# Reading an antibody interface on a bacterial DUF2846 domain

What does a binder need when the surface it must cover is greasy in one place and charged in the next? That is the problem on this bacterial DUF2846 domain-containing protein. L57, F58, V95 and V96 offer oily surface, while D21, E31 and E32 carry negative charge and N33 asks for hydrogen bonds. The binder is an antibody Fv, with heavy chain HC and light chain LC, each numbered sequentially.

Every structure and every verdict on binding here is computed; none is measured in a laboratory.

The target: MATGGTLILERNSERDIKFRDMYVLVDDMPEENVLFGQSLEVPLAPGEHRLRITNRLFHDEATFTVHEGETVRFTGINVLKPGVLNLVAMASGGVVYKPVLERN

The starting antibody: VH: QVQLLQGGAGLLKPSETLSLTCAVYGGSISFYLWSWIRQPPGKGLEWIGEIYTEGNINYNPSLESRISISVDTSKNQVFLRVRFVTAADTAVYFCSGSPVFGPSAHYFDIWGQGTMVTVSS VL: DIVMTQSPLSLPVTPGEPASISCRSSQSLLASNGNSYLVWYLQKPGQAPHLLIYLASNRASGVPGRFSGSGSGTDFTLKISRVEVEDVGVYYCMQTRRLPYTFGQGTKLEIK

Structure prediction before any mutation:
């Protein structure tokens, strides 16, 4: 007898750096820590919602709508920049990896 | 081996702005998430806030309206400013780093030597 | 804010004896990933704090094996199996489950 839908956030992308936590905030709910290989399942009322992820270095966020009986899926990824560009960024004090939300 | 060297003014009058620096040697500023932590004389520790290079900044809400934390990546330095100081801001101020490559437990791995700041009454 | 409460606040010990320090949080530090976000530090006299234990039970690099952390949720313990003179100082627990990060009041360990 679900009255609403479900959000699923997964960390399972091959692009994920893997060792860094991802802190997940849905609306005003308590923030949760999701490791690589884990998922978070959140029951939600129908309507608009906000999903924010952070690795404490950067953040990403999305808004989405949940319909009755709907499952909305996101993949959260701590994306490591490739090769030589990442080395240059590190040497100049720049970005090494950022969290990205991708809707499935 | 990363080392932190702190500098800045140690004696202030009420309402002045506290300005502290943390110089990073032996490593890139981008390898750590930087925090400021303070300790009033004879008392415990209070987390002030954190910054990652050009990324996120988070402040302790108790101080948020009065503080700014910034980074100068070209100088490999982290800064703290606290506006409108009072005697309650008298403390030893530490800069500290949490590694971005390593266990993601968010712990303060390296610490500066501390700067004593006294606000006269 | 999550309040961290340590006991005892003062801990006189004889070298060679065990010591135990308790830390209790006002909210659970246990995340859905199964980790408890609790850190232990030692501040020796005249020094900055230094890391001992992270994630409640993981010993930091270079920390002697006589130090161990345990607990989950709201109740945590730091144990020293055999206290040495160099262990003197103030021990702090800190939670990293939620911002702002907060510390316990400290436990001053002294030699009798």
């Amino acid at each position: 007898m679900a009255t609403g839908g479900t959000l699923i956030l997964e960390r399972n992308s091959e692009r994920d750096i893997k060792f860094r936590d991802m802190y997940v905030l849905v609306d005003d709910m308590p923030e949760e820590n999701v490791l690589f290989g884990q998922s978070l399942e959140v029951p939600l009322a129908p309507g608009e919602h906000r999903l924010r992820i952070t690795n404490r270095l950067f953040h990403d966020e999305a808004t989405f709508t949940v319909h009755e009986g709907e499952t909305v899926r996101f993949t959260g990824i701590n994306v490591l920049k490739p090769g030589v560009l990442n080395l240059v960024a590190m040497a100049s004090g720049g970005v090494v990896y950022k969290p990205v939300l991708e809707r499935n | 081996q990363v080392q932190l060297l702190q500098g800045g003014a140690g004696l202030l009058k009420p309402s002045e702005t506290l300005s502290l620096t943390c110089a990073v040697y032996g490593g890139s500023i981008s390898f750590y998430l930087w925090s400021w932590i303070r300790q009033p004389p004879g008392k415990g520790l209070e987390w002030i806030g954190e910054i990652y290079t050009e990324g996120n900044i988070n402040y302790n809400p108790s101080l948020e309206s009065r503080i700014s934390i910034s980074v100068d990546t070209s100088k490999n330095q982290v800064f703290l400013r606290v506006r409108f100081v009072t005697a309650a801001d008298t403390a030893v101020y530490f800069c500290s780093g949490s590694p971005v490559f390593g266990p993601s437990a968010h712990y303060f791995d390296i610490w500066g030597q501390g700067t004593m700041v006294t606000v006269s009454s | 804010d999550i309040v961290m409460t340590q006991s005892p606040l003062s801990l006189p010990v004889t070298p060679g004896e065990p010591a135990s320090i308790s830390c209790r949080s006002s909210q659970s530090l246990l995340a859905s990933n199964g980790n408890s976000y609790l850190v232990w530090y030692l501040q020796k006299p005249g020094q900055a704090p230094h890391l001992l234990i992270y994630l409640a039970s993981n010993r930091a690099s270079g920390v002697p094996g006589r130090f161990s952390g345990s607990g989950s949720g709201t109740d945590f313990t730091l144990k020293i199996s055999r206290v040495e003179v160099e262990d003197v100082g103030v021990y702090y627990c800190m939670q990293t489950r939620r911002l702002p990060y907060t510390f316990g009041q400290g436990t001053k360990l002294e030699i009798k």

Each round tests its swaps on the reference, meaning the best design so far.

## HC N to D at position 56, HC H to N at position 106, LC S to K at position 32

HC N56 hydrogen-bonds to the target's T54 and H59, and sits against L57 and F58. HC H106 only grazes Y23 and R56. LC S32 hydrogen-bonds to E32. If we make all three swaps, do we lose predicted affinity?

Result: No, we are predicted to gain it, and this design becomes the reference. HC D56 keeps its backbone pairing with L57 and bonds to H59, HC N106 bonds to Y23, and LC K32 lies along E32 and L40. Lysine's positive charge probably suits E32, though the three effects cannot be separated.

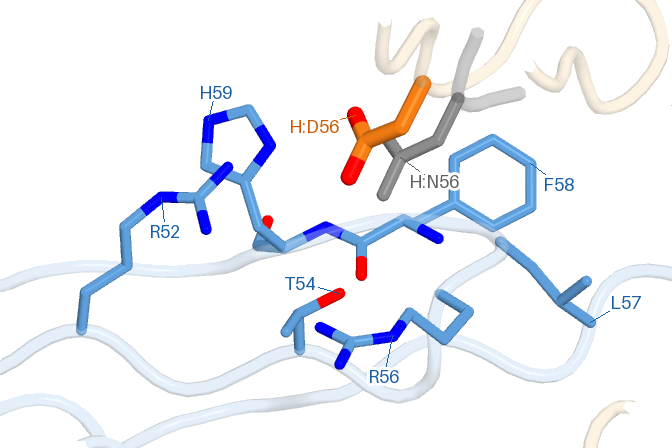
HC N to D at position 56, near the target's R52, T54, R56, L57, F58 and H59, with the old side chain gray, the new one orange and the target's residues blue. These views use one predicted model apiece and draw its polar contacts as dashes; a bond that most other predictions lack is treated as absent in the text.

## HC E to G at position 50, HC Y to N at position 52, LC Y to R at position 37

HC E50 lies near the target's R56, with little contact. HC Y52 covers L57 and F58. LC Y37 hydrogen-bonds to D21 and N33. How should this triple variant be ranked against the reference in predicted binding?

Result: Far below the reference, which stays. The model finds no reliable placement, so there are no new contacts to read. One likely factor is that asparagine is too small and polar to replace an aromatic ring over L57 and F58.

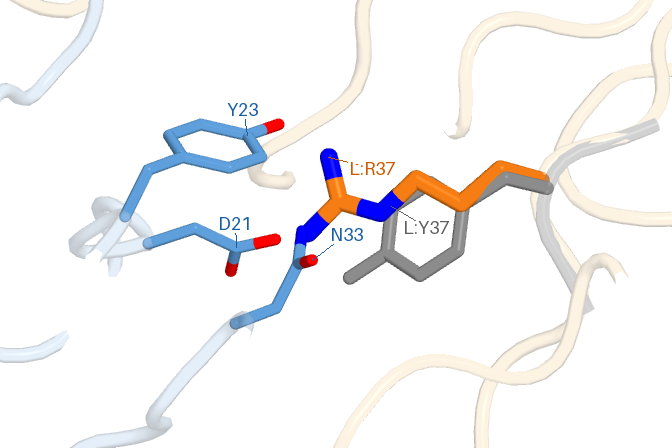
LC Y to R at position 37, laid onto the earlier design's pose, near the target's D21, Y23 and N33.

## HC S to Y at position 28, HC E to W at position 50, HC G to I at position 102

All three old residues sit at the margins: HC S28 near the target's G93, HC E50 near R56, and HC G102 near F19 and R20. Describe how the variant is predicted to bind compared with the reference.

Result: It is expected to bind about as well as the reference, which stays. HC Y28 now rests on A91 and HC W50 on R56, while HC I102 finds no lasting partner. Nearby, HC S104 gives up its packing on R20 and D21 and its backbone bond to Y23, but gains a hydrogen bond to D21. Gains and losses may simply cancel.

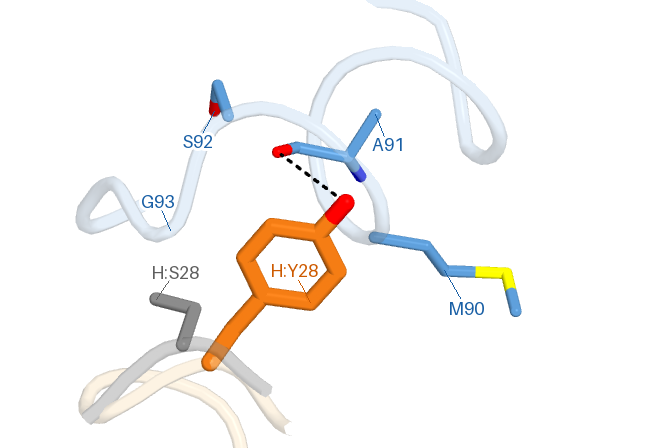
HC S to Y at position 28, near the target's M90, A91, S92 and G93.

## HC Y to K at position 52

HC Y52 lays its ring over the target's L57 and F58. Does swapping it for lysine, with nothing else altered, do anything to predicted binding at all?

Result: Yes, it weakens it greatly, and the reference stays. No dependable pose emerges. Because this swap is alone, the loss belongs to it: a charged, flexible chain is probably a poor substitute for an aromatic ring on greasy surface.

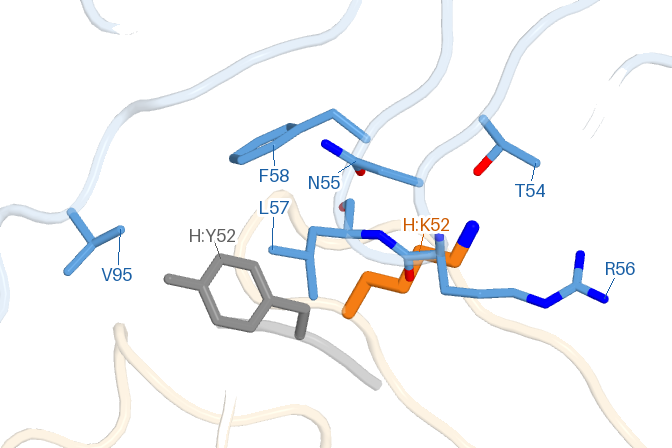
HC Y to K at position 52, laid onto the earlier design's pose, near the target's T54, N55, R56, L57, F58 and V95.

## LC N to S at position 33

LC N33 sits against the target's L35. Is tighter or looser binding predicted after this single swap?

Result: Tighter, and the variant becomes the reference. LC S33 touches both N33 and L35 of the target, and its backbone hydrogen-bonds to Q38. A backbone bond from HC V100 to R20 disappears. The smaller serine probably lets the loop settle closer.

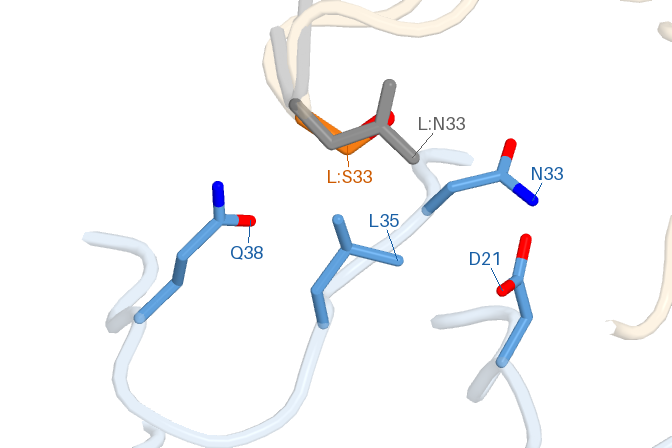
LC N to S at position 33, near the target's D21, N33, L35 and Q38.

## HC F to M at position 31, HC G to W at position 55, LC Y to L at position 37

HC F31 rests on the target's G93, HC G55 skims L57 and F58, and LC Y37 hydrogen-bonds to D21 and N33. If we make these swaps, do we lose predicted affinity?

Result: Yes, predicted affinity falls sharply, and the reference stays. HC W55 does pack on F58, but HC M31 and LC L37 hold nothing steadily. HC S104 also loses its contacts with R20 and D21. Leucine cannot make tyrosine's side-chain hydrogen bonds, which may account for part of the loss.

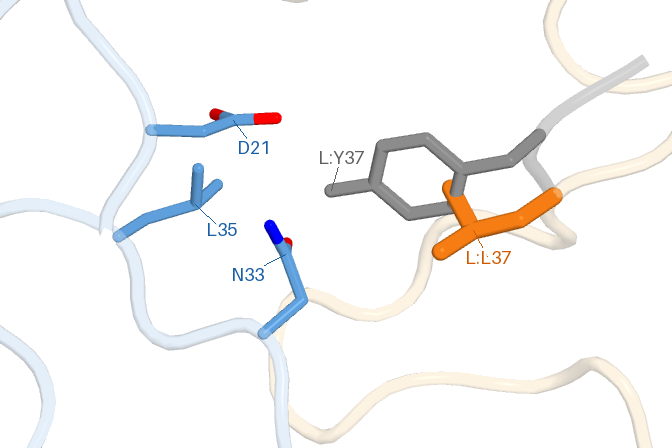
LC Y to L at position 37, near the target's D21, N33 and L35.

## HC Y to F at position 52, HC Y to G at position 107

HC Y52 covers the target's L57 and F58; HC Y107 has no lasting contact. How should the double variant be ranked against the reference in predicted binding?

Result: Above it, so this is the new reference. HC F52 keeps the same two partners, and LC R98 now packs on E31. In exchange, HC P99 loses a backbone bond to R20 and HC S104 its contacts with D21. Phenylalanine keeps the ring without the polar hydroxyl, which plausibly suits this greasy spot, but the contacts do not show which swap matters more.

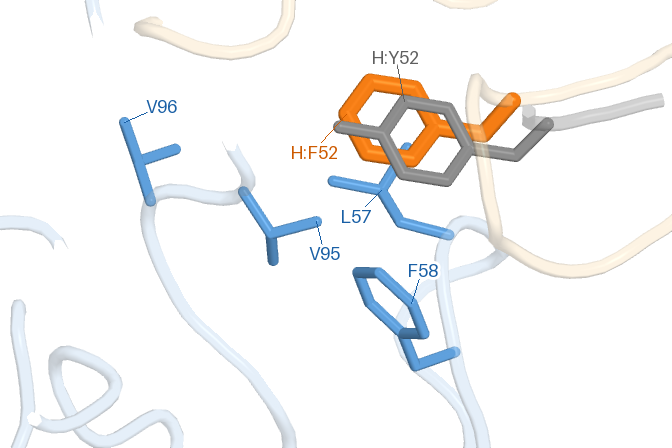
HC Y to F at position 52, near the target's L57, F58, V95 and V96.

## HC S to T at position 28, HC F to Q at position 101, LC Y to W at position 37

HC S28 lies close to the target's M90 and G93 with little contact. HC F101 packs on V96. LC Y37 hydrogen-bonds to D21 and N33 and packs on both. Describe how the variant is predicted to bind compared with the reference.

Result: It is predicted to bind far more weakly, and the reference stays. The modelled pose is too uncertain to read. Polar glutamine is probably a poor match for V96, though the other swaps may share the blame.

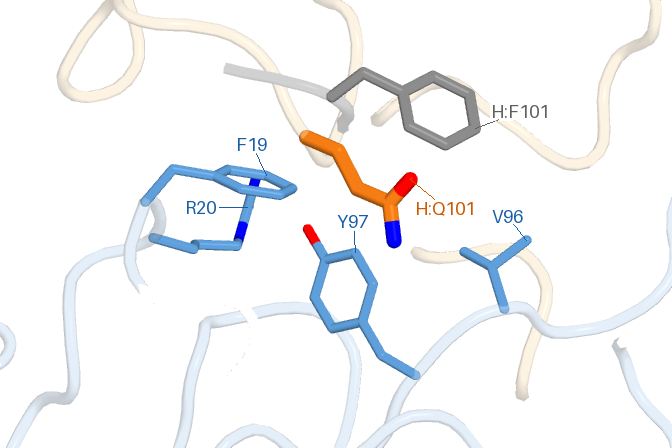
HC F to Q at position 101, laid onto the earlier design's pose, near the target's F19, R20, V96 and Y97.

## HC V to I at position 100, HC S to Q at position 104, LC R to W at position 98

HC V100 packs on the target's L57, and its backbone bonds to Y97. HC S104 touches R20 and hydrogen-bonds to Y23. LC R98 packs on P30 and E31 and bonds to the backbone of E31. Do these swaps do anything to predicted binding at all?

Result: Yes, they weaken it severely, and the reference stays. HC I100 keeps both of valine's contacts, but HC Q104 holds nothing steadily. LC W98 still packs on P30 and E31 without the hydrogen bond. Losing arginine's positive charge beside E31 may contribute.

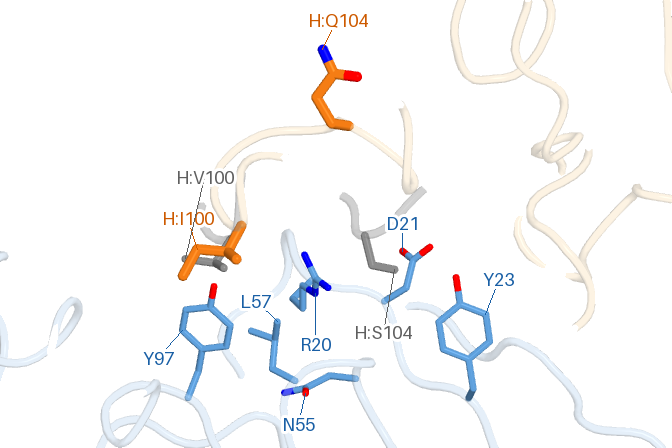
HC V to I at position 100 and HC S to Q at position 104, near the target's R20, D21, Y23, N55, L57 and Y97.

## HC E to G at position 54, HC V to A at position 100, LC N to D at position 35

HC E54 and LC N35 make only slight contact, with the target's F58 and L35 respectively. HC V100 packs on L57 and has its backbone bond to Y97. Is tighter or looser binding predicted after the swaps?

Result: Much looser, and the reference stays. Again no placement can be trusted. Alanine offers less greasy surface to L57 than valine does, a possible factor among three.

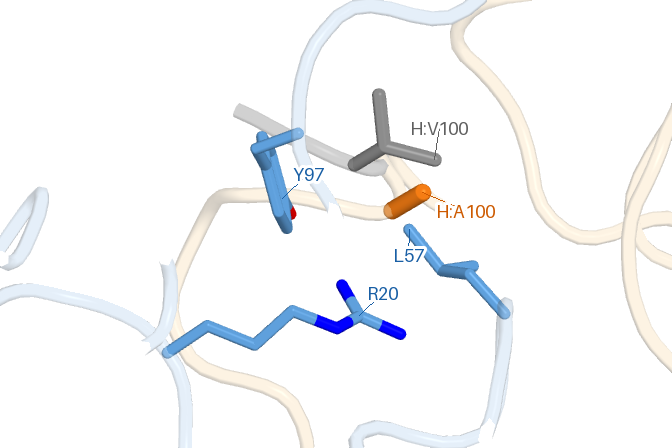
HC V to A at position 100, laid onto the earlier design's pose, near the target's R20, L57 and Y97.

## HC F to N at position 31, HC F to W at position 101, HC A to T at position 105

HC F31 has a slight contact with the target's M90, HC F101 packs on V96, and HC A105 touches nothing steadily. If we make these swaps, do we lose predicted affinity?

Result: No, we are predicted to gain it, and the variant becomes the reference. HC W101 reaches F19, L80, V95, V96 and Y97. HC N31 and HC T105 add little, while HC E54 now packs on L85 and HC N106 bonds to Y23. Tryptophan's larger aromatic surface is the likeliest contributor, though it was not tested alone.

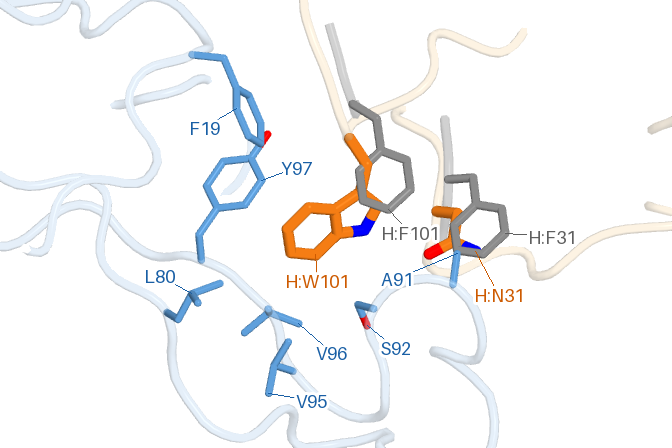
HC F to W at position 101 and HC F to N at position 31, near the target's F19, L80, A91, S92, V95, V96 and Y97.

## HC L to Y at position 33

HC L33 packs on the target's L57. How should this single swap be ranked against the reference in predicted binding?

Result: Far below it, so the reference stays. The model cannot place the variant with confidence. Tyrosine is bulkier and more polar than leucine, and probably does not fit here.

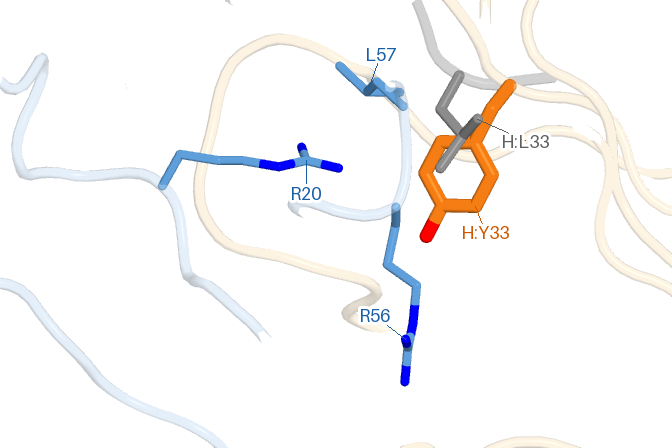
HC L to Y at position 33, near the target's R20, R56 and L57.

## HC V to D at position 100, LC R to L at position 97

HC V100 still packs on the target's L57 and bonds through its backbone to Y97. LC R97 forms a salt bridge with E32 and hydrogen-bonds to N33 and the backbone of E31. Describe how the variant is predicted to bind compared with the reference.

Result: It is predicted to bind far more weakly, and the reference stays. No firm pose is available. Either swap could hurt: aspartate sets a charge against greasy L57, and leucine cannot form the salt bridge.

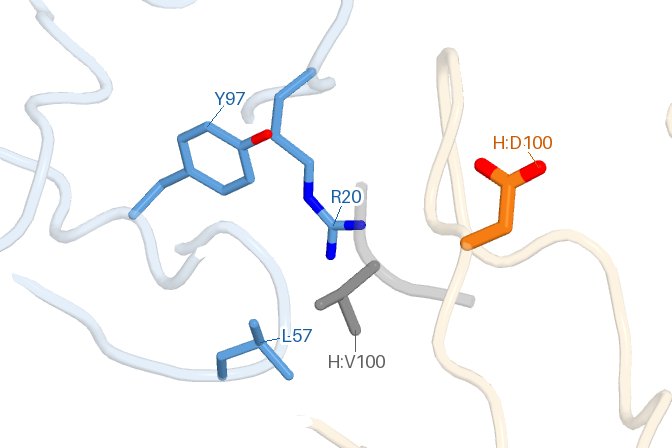
HC V to D at position 100, near the target's R20, L57 and Y97.

## HC T to Y at position 53, LC K to S at position 32, LC S to N at position 33

HC T53 lies near the target's L85. LC K32 packs on E32 and bonds to it through its backbone. LC S33 packs on N33 and L35, with a backbone bond to Q38. Do these swaps do anything to predicted binding at all?

Result: Yes, they weaken it, and the reference stays. HC Y53 gains packing on V96 and LC S32 hydrogen-bonds to E32, but LC N33 keeps only L35. Losing lysine's positive charge beside E32 may be part of the cost.

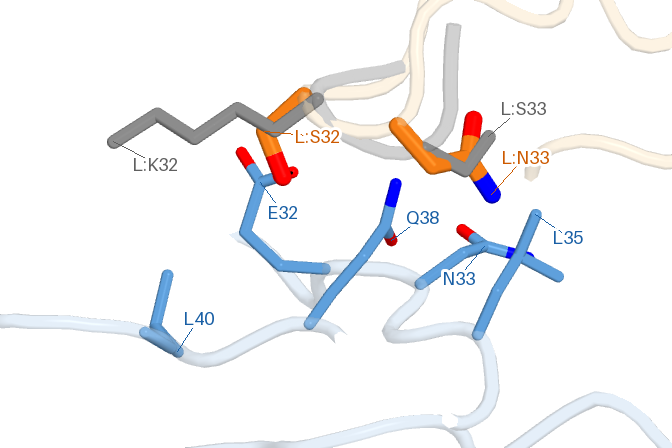
LC S to N at position 33 and LC K to S at position 32, near the target's E32, N33, L35, Q38 and L40.

## HC S to V at position 28, HC E to D at position 50

HC S28 lies near the target's A89, and HC E50 near R56, both with slight contact. Is tighter or looser binding predicted after the swaps?

Result: Much looser, and the reference stays. HC V28 only brushes S92 and G93, and HC D50 holds nothing steadily. HC S30 gains a hydrogen bond to the backbone of G93, while HC E54 loses its packing on L85. These small changes do not really explain so large a fall.

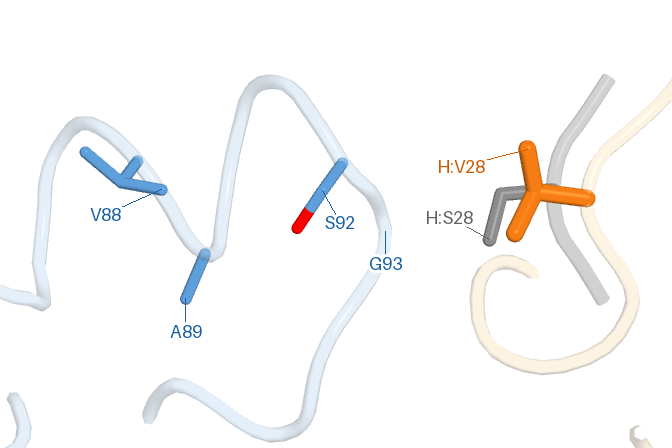
HC S to V at position 28, near the target's V88, A89, S92 and G93.

## The design that stands at the end

Which design is best overall? It is the one carrying HC W101, N31 and T105 on top of the earlier accepted swaps, and it is predicted to bind far better than the starting antibody.

The final antibody: VH: QVQLLQGGAGLLKPSETLSLTCAVYGGSISNYLWSWIRQPPGKGLEWIGEIFTEGDINYNPSLESRISISVDTSKNQVFLRVRFVTAADTAVYFCSGSPVWGPSTNGFDIWGQGTMVTVSS VL: DIVMTQSPLSLPVTPGEPASISCRSSQSLLAKSGNSYLVWYLQKPGQAPHLLIYLASNRASGVPGRFSGSGSGTDFTLKISRVEVEDVGVYYCMQTRRLPYTFGQGTKLEIK

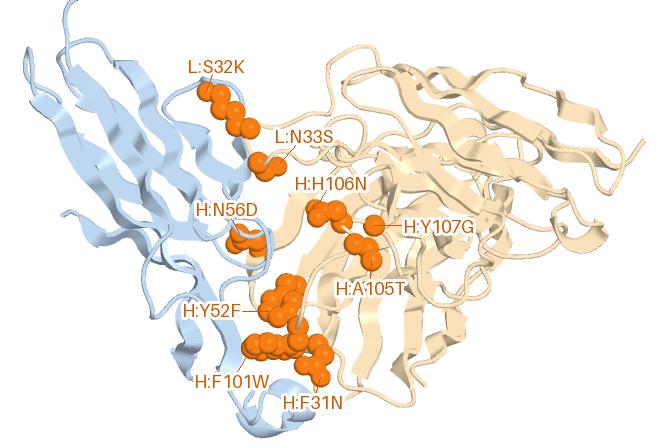
The whole final complex, with the target pale blue, the binder pale orange and the side chains that differ from the start shown as orange spheres.

## What does this target want from a binder?

The predictions favor a greasy heavy-chain center. Position 52 wants an aromatic ring over L57 and F58; lysine alone is heavily penalized there. Position 33 favors leucine over tyrosine. Position 100 seems to want valine, since isoleucine, alanine and aspartate all appear in much weaker variants, though always with other swaps. Position 101 appears to favor a large aromatic, with tryptophan the best seen.

On the light chain, the predictions favor positive charge facing E31 and E32, from K32, R97 and R98, and a small serine at position 33. Y37 is best left alone: arginine, leucine and tryptophan all coincide with large predicted losses, though never in isolation. At the margins, such as HC positions 28 and 50, slight contact does not guarantee freedom to change.